Q: What surface does this minibinder cover on its target, a WXG100 family type VII secretion target?

Target: MDRGADLTRLRDLSKLFGRKANDLQALIKALESATSESSSYWKGPKADRFRDDWREVKPTFDKWVDTLNDASKSANTSADNIERAT

Starting binder: MSKISKKEFLKVLKKLLGMIGLAFGTDSPLYQEFEEIVKKFENGSSSSDDDDDDDDDDDDDDDEDLDDVLLDALIDALLKAFAYLIAKLPSNS

Predicted starting complex, target first:
Amino acid sequence: MDRGADLTRLRDLSKLFGRKANDLQALIKALESATSESSSYWKGPKADRFRDDWREVKPTFDKWVDTLNDASKSANTSADNIERAT
Amino acid sequence: MSKISKKEFLKVLKKLLGMIGLAFGTDSPLYQEFEEIVKKFENGSSSSDDDDDDDDDDDDDDDEDLDDVLLDALIDALLKAFAYLIAKLPSNS
């Protein structure tokens, strides 16, 4: 009966989701800053559309960060349940 | 586990592809490379209509764990696109 490999995979999955959430959050912040500053040097209808598109899609990326954090917590809870069952 | 749906993920990728086109032009190599990534993802179901004989060889119910592969591919694609956008956006006034 080898439960150690299952725990290890779930713990690794939890860490993966947590890292991806952090990476995505950092990229959202960096692109938001770059996009906001672009208004001082990048002008025209394409630039306006780019900034509008970013504003429109950013809430979805913020939601994905939350989803990844929830997945990380869920994987860790599953591992905790297996650990207690042994 | 709650996961991001493939349809929602594709919608966001296509939105990001349009943003790359606005920043670099649809003729740019970056746009074309990202467009191919989006098409591969859109076609990335296991297309095994003729899986009469090969499906048994691969025990592959976990290869449908596209959520992990999808998520990794999403982050890698976003990292690449964001890095280029960030580097190019302050290019000139």

A: It covers a long, mostly helical face, where aromatic and aliphatic side chains lie among charged ones. The 93-residue binder meets it mainly through helices 1 and 3. All structures and binding outcomes here come from computation, not measurement.

Q: Binder Leu22, in helix 1, rests against target Lys46, Arg49 and Phe50. Which direction does predicted binding move with L22N?

A: Downward. The variant has no reliably modelled pose, so its contacts are unknown. Leucine probably suits the phenyl ring and the hydrocarbon stems of lysine and arginine better than a polar amide does.

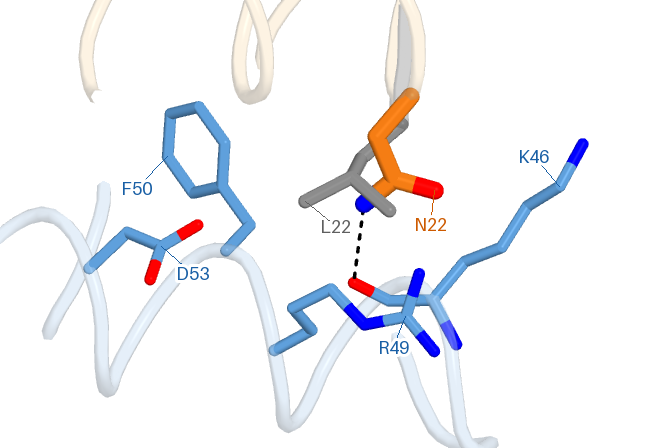
L22N beside target Lys46, Arg49, Phe50 and Asp53, with the old side chain gray, the new one orange and target residues blue. Throughout, dashed lines are the polar contacts of just the one model drawn; a bond that most other predictions lack is treated as absent in the text.

Q: Binder Lys15, also in helix 1, forms salt bridges with target Asp53 and Glu56 and touches Val57. Is K15G predicted to bind more tightly than the reference, the best design so far?

A: No; predicted binding is weaker, and the placement is uncertain. Glycine cannot pair with those acidic residues and tends to destabilize helices, so either effect could contribute.

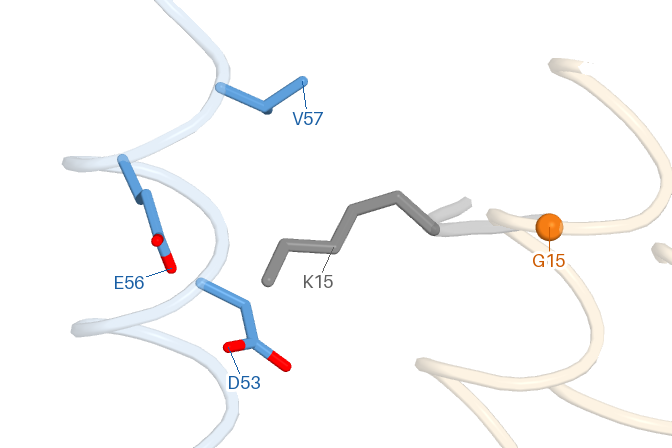
K15G, overlaid on the earlier design's pose, with target Asp53, Glu56 and Val57.

Q: Binder Val12 in helix 1 sits among target Val57, Thr60, Phe61 and Trp64, while binder Leu85 in helix 3 meets target Leu31 and Phe50. What does V12L/L85I do to binding?

A: It weakens predicted binding, and no dependable pose emerges. Both mutations keep hydrophobic character, which suggests a problem of shape, but neither can be singled out.

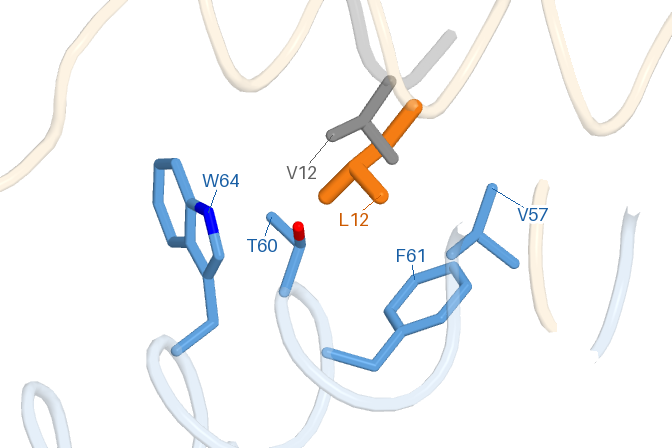
V12L among target Val57, Thr60, Phe61 and Trp64.

Q: Back at binder Leu22, against target Lys46, Arg49 and Phe50, what verdict would you give L22V?

A: Unfavourable; computed binding goes down, again without a clear pose. Valine is nonpolar but shorter and less comfortable in a helix. Together with asparagine, it suggests that leucine's shape and helical preference matter. The starting design remains the reference.

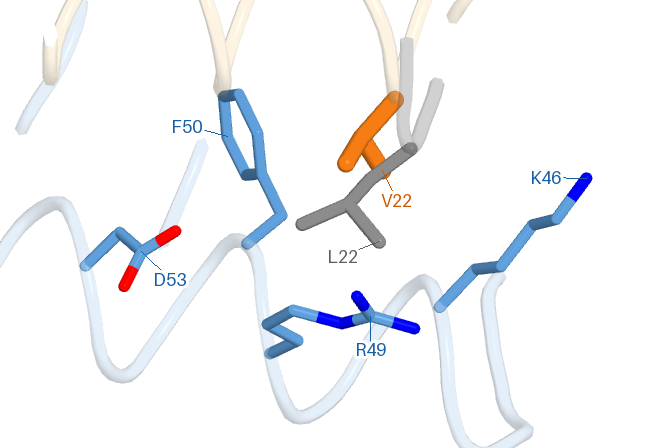
L22V with target Lys46, Arg49, Phe50 and Asp53.

Q: In the binder's loops, Ser2 grazes target Thr67, and binder Asp57 has no lasting contact. Which way does binding move with S2L/D57P?

A: Upward in the prediction, and both mutations enter the reference. Binder Leu2 lies against target Phe17, Thr67 and Leu68, while binder Pro57 still has no stable partner. The added hydrophobic burial is a plausible cause, though the proline's share cannot be separated.

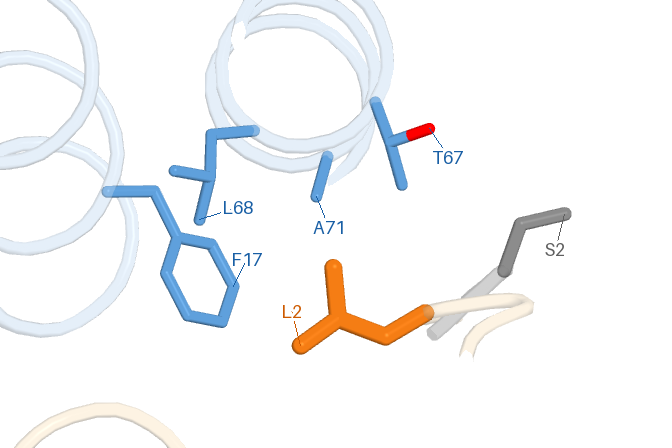
S2L near target Phe17, Thr67, Leu68 and Ala71.

Q: Binder Ile75, in helix 3, leans on target Lys20. Does I75L bind more tightly than the reference?

A: No, modelled binding is essentially unchanged. Leucine keeps target Lys20 and also reaches Leu68, but the extra contact apparently adds little. The reference keeps isoleucine.

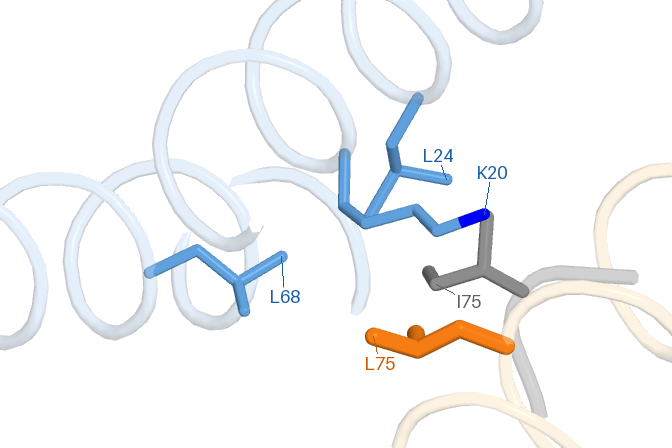
I75L with target Lys20, Leu24 and Leu68.

Q: Binder Asn92, at the end of helix 3, only brushes target Tyr41. What does N92L do?

A: It strengthens predicted binding and is carried forward. Leucine settles against target Trp42, probably giving that ring a better nonpolar partner. Elsewhere, binder Val12, Ala23 and Ser93 gain contact with target Thr60, Trp42 and Tyr41, respectively.

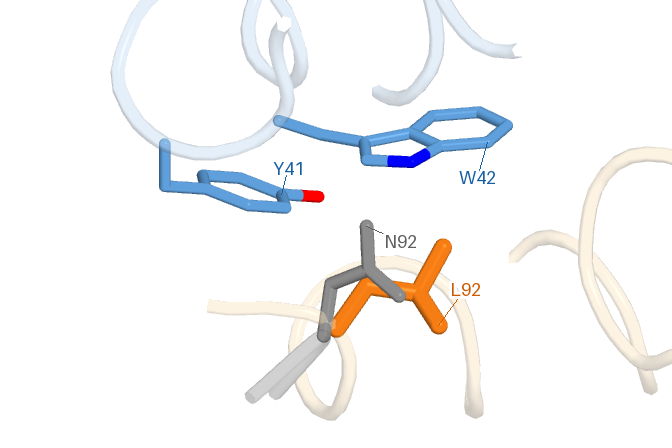
N92L beside target Tyr41 and Trp42.

Q: Binder loop residue Ile4 touches target Trp64 and Thr67. Binder Leu89, in helix 3, contacts target Ala34, Trp42 and Phe50, with a backbone hydrogen bond to Tyr41. What is the verdict on I4S/L89W?

A: Very unfavourable; predicted binding falls sharply. Binder Ser4 scarcely reaches target Trp64. The new tryptophan meets target Ala34, Ser38 and Phe50 and hydrogen-bonds to Tyr41, but misses Trp42. Binder Leu2 and Val12 also lose target Ala71 and Val57, respectively. Lost burial in the loop, excess bulk in the helix, or both could be responsible.

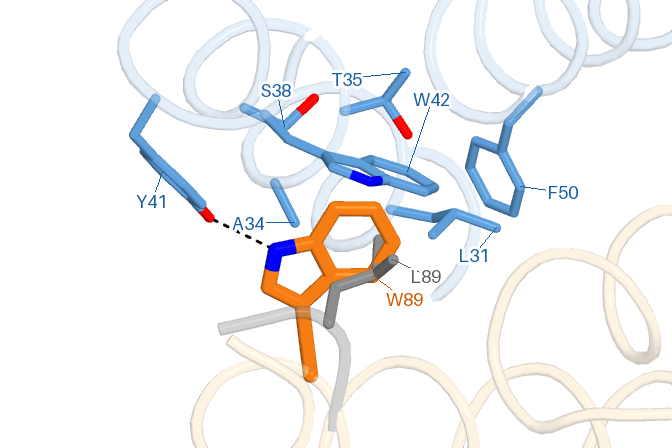
L89W amid target Ala34, Ser38, Tyr41, Trp42 and Phe50.

Q: Binder Leu79, in helix 3, covers target Asp23, Leu24 and Leu27. Where does binding go with L79R?

A: Downward, as computed. Arginine retains only target Leu27 and makes no salt bridge with Asp23, while contacts elsewhere both appear and disappear. A charged group is probably a poor match for this leucine patch.

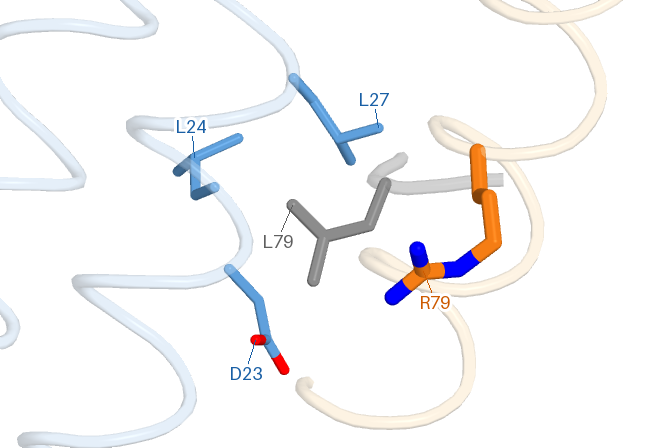
L79R facing target Asp23, Leu24 and Leu27.

Q: Binder Leu85 spans target Leu31 and Phe50. Does the L85S variant bind more tightly?

A: No; binding is predicted to be far weaker. Serine holds no consistent contact, and the changes spread, with binder Lys15 losing target Val57 and binder Leu79 losing target Leu24. A small polar side chain likely leaves a hydrophobic gap.

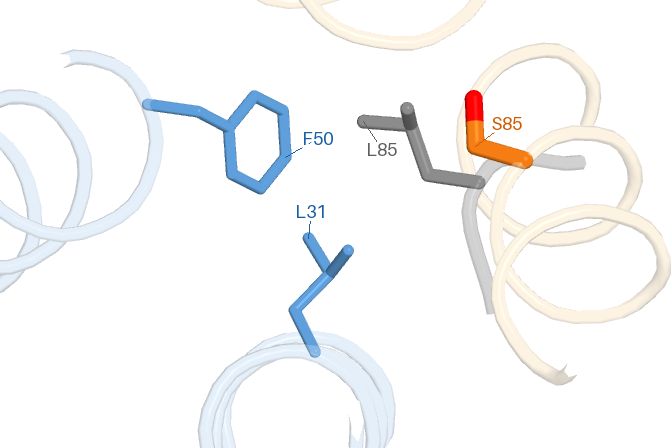
L85S with target Leu31 and Phe50.

Q: Binder Phe82, in helix 3, is surrounded by target Leu24, Leu27, Ile28, Leu31, Trp54 and Phe61. What does F82L do to binding?

A: It strengthens modelled binding and joins the reference. Leucine touches only target Leu27 and Phe61, so local contacts do not explain the gain. Binder Met1 picks up target Phe17 and Ala71, and binder Glu8 reaches target Thr60, while binder Ala23 loses target Trp42 and Phe50. Perhaps the smaller side chain lets the helices seat differently.

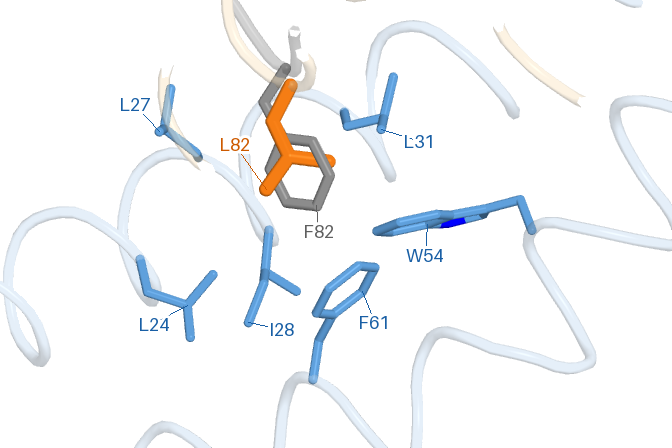
F82L among target Leu24, Leu27, Ile28, Leu31, Trp54 and Phe61.

Q: Binder Met19, in helix 1, lies against target Phe50, Asp53 and Trp54. How would you judge M19I?

A: Strongly unfavourable; predicted binding drops a long way, with no trustworthy pose. Flexible methionine may fit between the aromatic rings in a way that isoleucine, branched near the backbone, cannot.

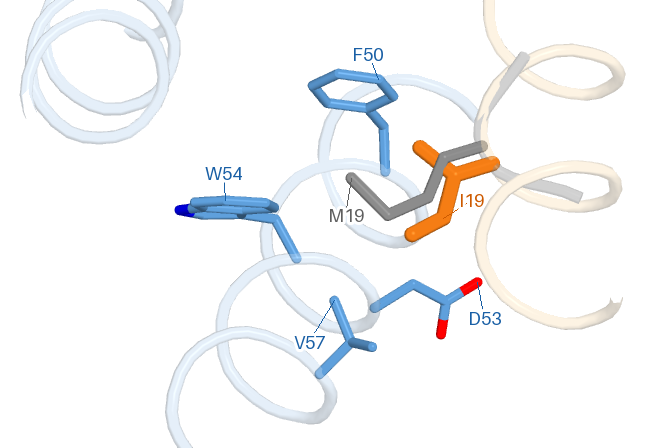
M19I near target Phe50, Asp53, Trp54 and Val57.

Q: Binder Leu85 still contacts target Leu31 and Phe50. Which direction does binding take with L85F?

A: Steeply downward in the prediction. Phenylalanine keeps both partners, but binder Glu8 loses its hydrogen bond to target Trp64, and binder Asp72 its packing against target Lys20. The larger ring may shift the binder. Since serine also does badly, this site seems to need both nonpolar character and a particular size.

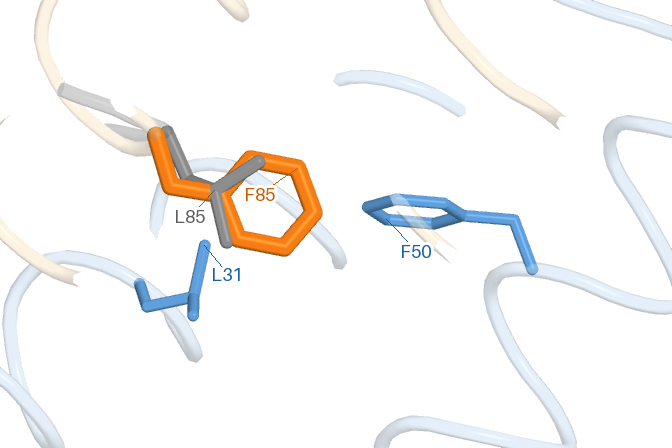
L85F with target Leu31 and Phe50.

Q: Binder Asp72, in helix 3, touches target Lys20 and forms a salt bridge with it. Does D72I bind more tightly than the reference?

A: Yes, it is predicted to, and it becomes the reference. Isoleucine instead meets target Leu16 and Phe17. Covering those nonpolar groups is probably worth more than a salt bridge that competes with water.

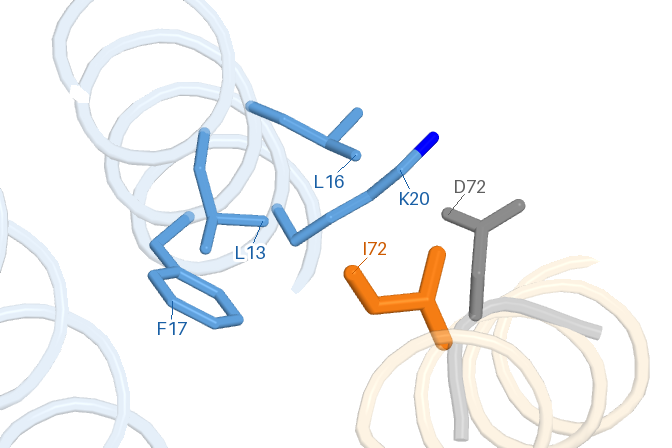
D72I beside target Leu13, Leu16, Phe17 and Lys20.

Q: Binder loop residue Lys3 hardly reaches target Thr67, and binder Leu89 still engages target Ala34, Tyr41, Trp42 and Phe50. What does K3I/L89M do?

A: It weakens computed binding. Binder Ile3 remains peripheral, and Met89 keeps leucine's contacts except target Trp42. Despite gains elsewhere, binder Met1 loses target Phe17, Ala71 and Ser74. Both replacements of binder Leu89 give up its contact with target Trp42, hinting that leucine fits better, but each comes with another mutation.

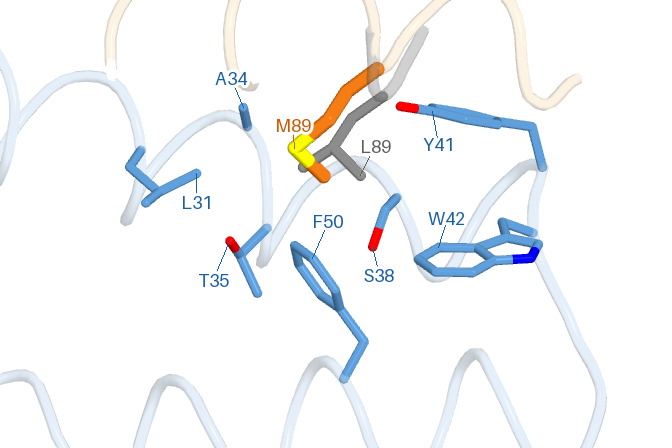
L89M amid target Ala34, Tyr41, Trp42 and Phe50.

Q: Binder Leu22 rests on target Lys46, Arg49 and Phe50, while binder Ile75 now just skims target Leu68. What verdict does L22N/I75L get?

A: Unfavourable; predicted binding goes down. Binder Asn22 trades its packing for a hydrogen bond to the backbone of target Lys46, and binder Leu75 touches target Lys20 and Leu68. Some contacts with target Val57, Thr60 and Trp64 also vanish. The earlier single mutations point to L22N as the likelier cause, although their references differ.

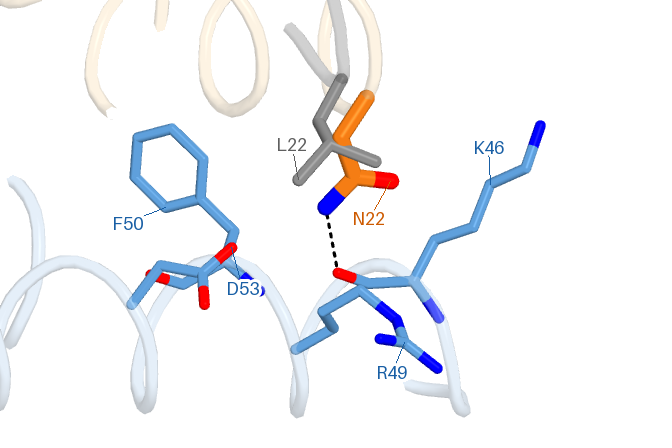
L22N with target Lys46, Arg49, Phe50 and Asp53.

Q: Which design comes out best overall?

A: The one carrying S2L/D57P/D72I/F82L/N92L. Its predicted binding is far better than the starting design's, and its interface is modelled with confidence.

Final binder: MLKISKKEFLKVLKKLLGMIGLAFGTDSPLYQEFEEIVKKFENGSSSSDDDDDDDDPDDDDDDEDLDDVLLIALIDALLKALAYLIAKLPSLS

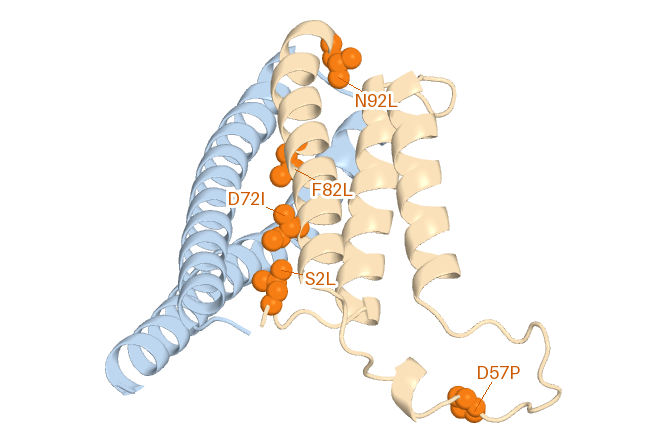
The final complex, with the target pale blue, the binder pale orange and side chains that differ from the start as orange spheres.

Q: What does this target want from a binder?

A: The predictions favor a long hydrophobic strip of well-fitted side chains. On binder helix 1, that means flexible Met19 against target Phe50 and Trp54, leucine at position 22, and Lys15 facing the target's acidic Asp53 and Glu56. On binder helix 3, they favor leucines at 79, 82 and 85, over target Leu27, Leu31, Phe50 and Phe61. Binder Ile4, Val12 and Leu89 look worth keeping, though that evidence comes from paired mutations.

They also favor nonpolar coverage toward the ends: binder Ile72, and possibly Leu2, on target Phe17, and binder Leu92 on target Trp42. They argue against polar or charged replacements within the strip, against valine at binder position 22 or isoleucine at 19, and against phenylalanine at 82 or 85, where a larger side chain appears to fit less well.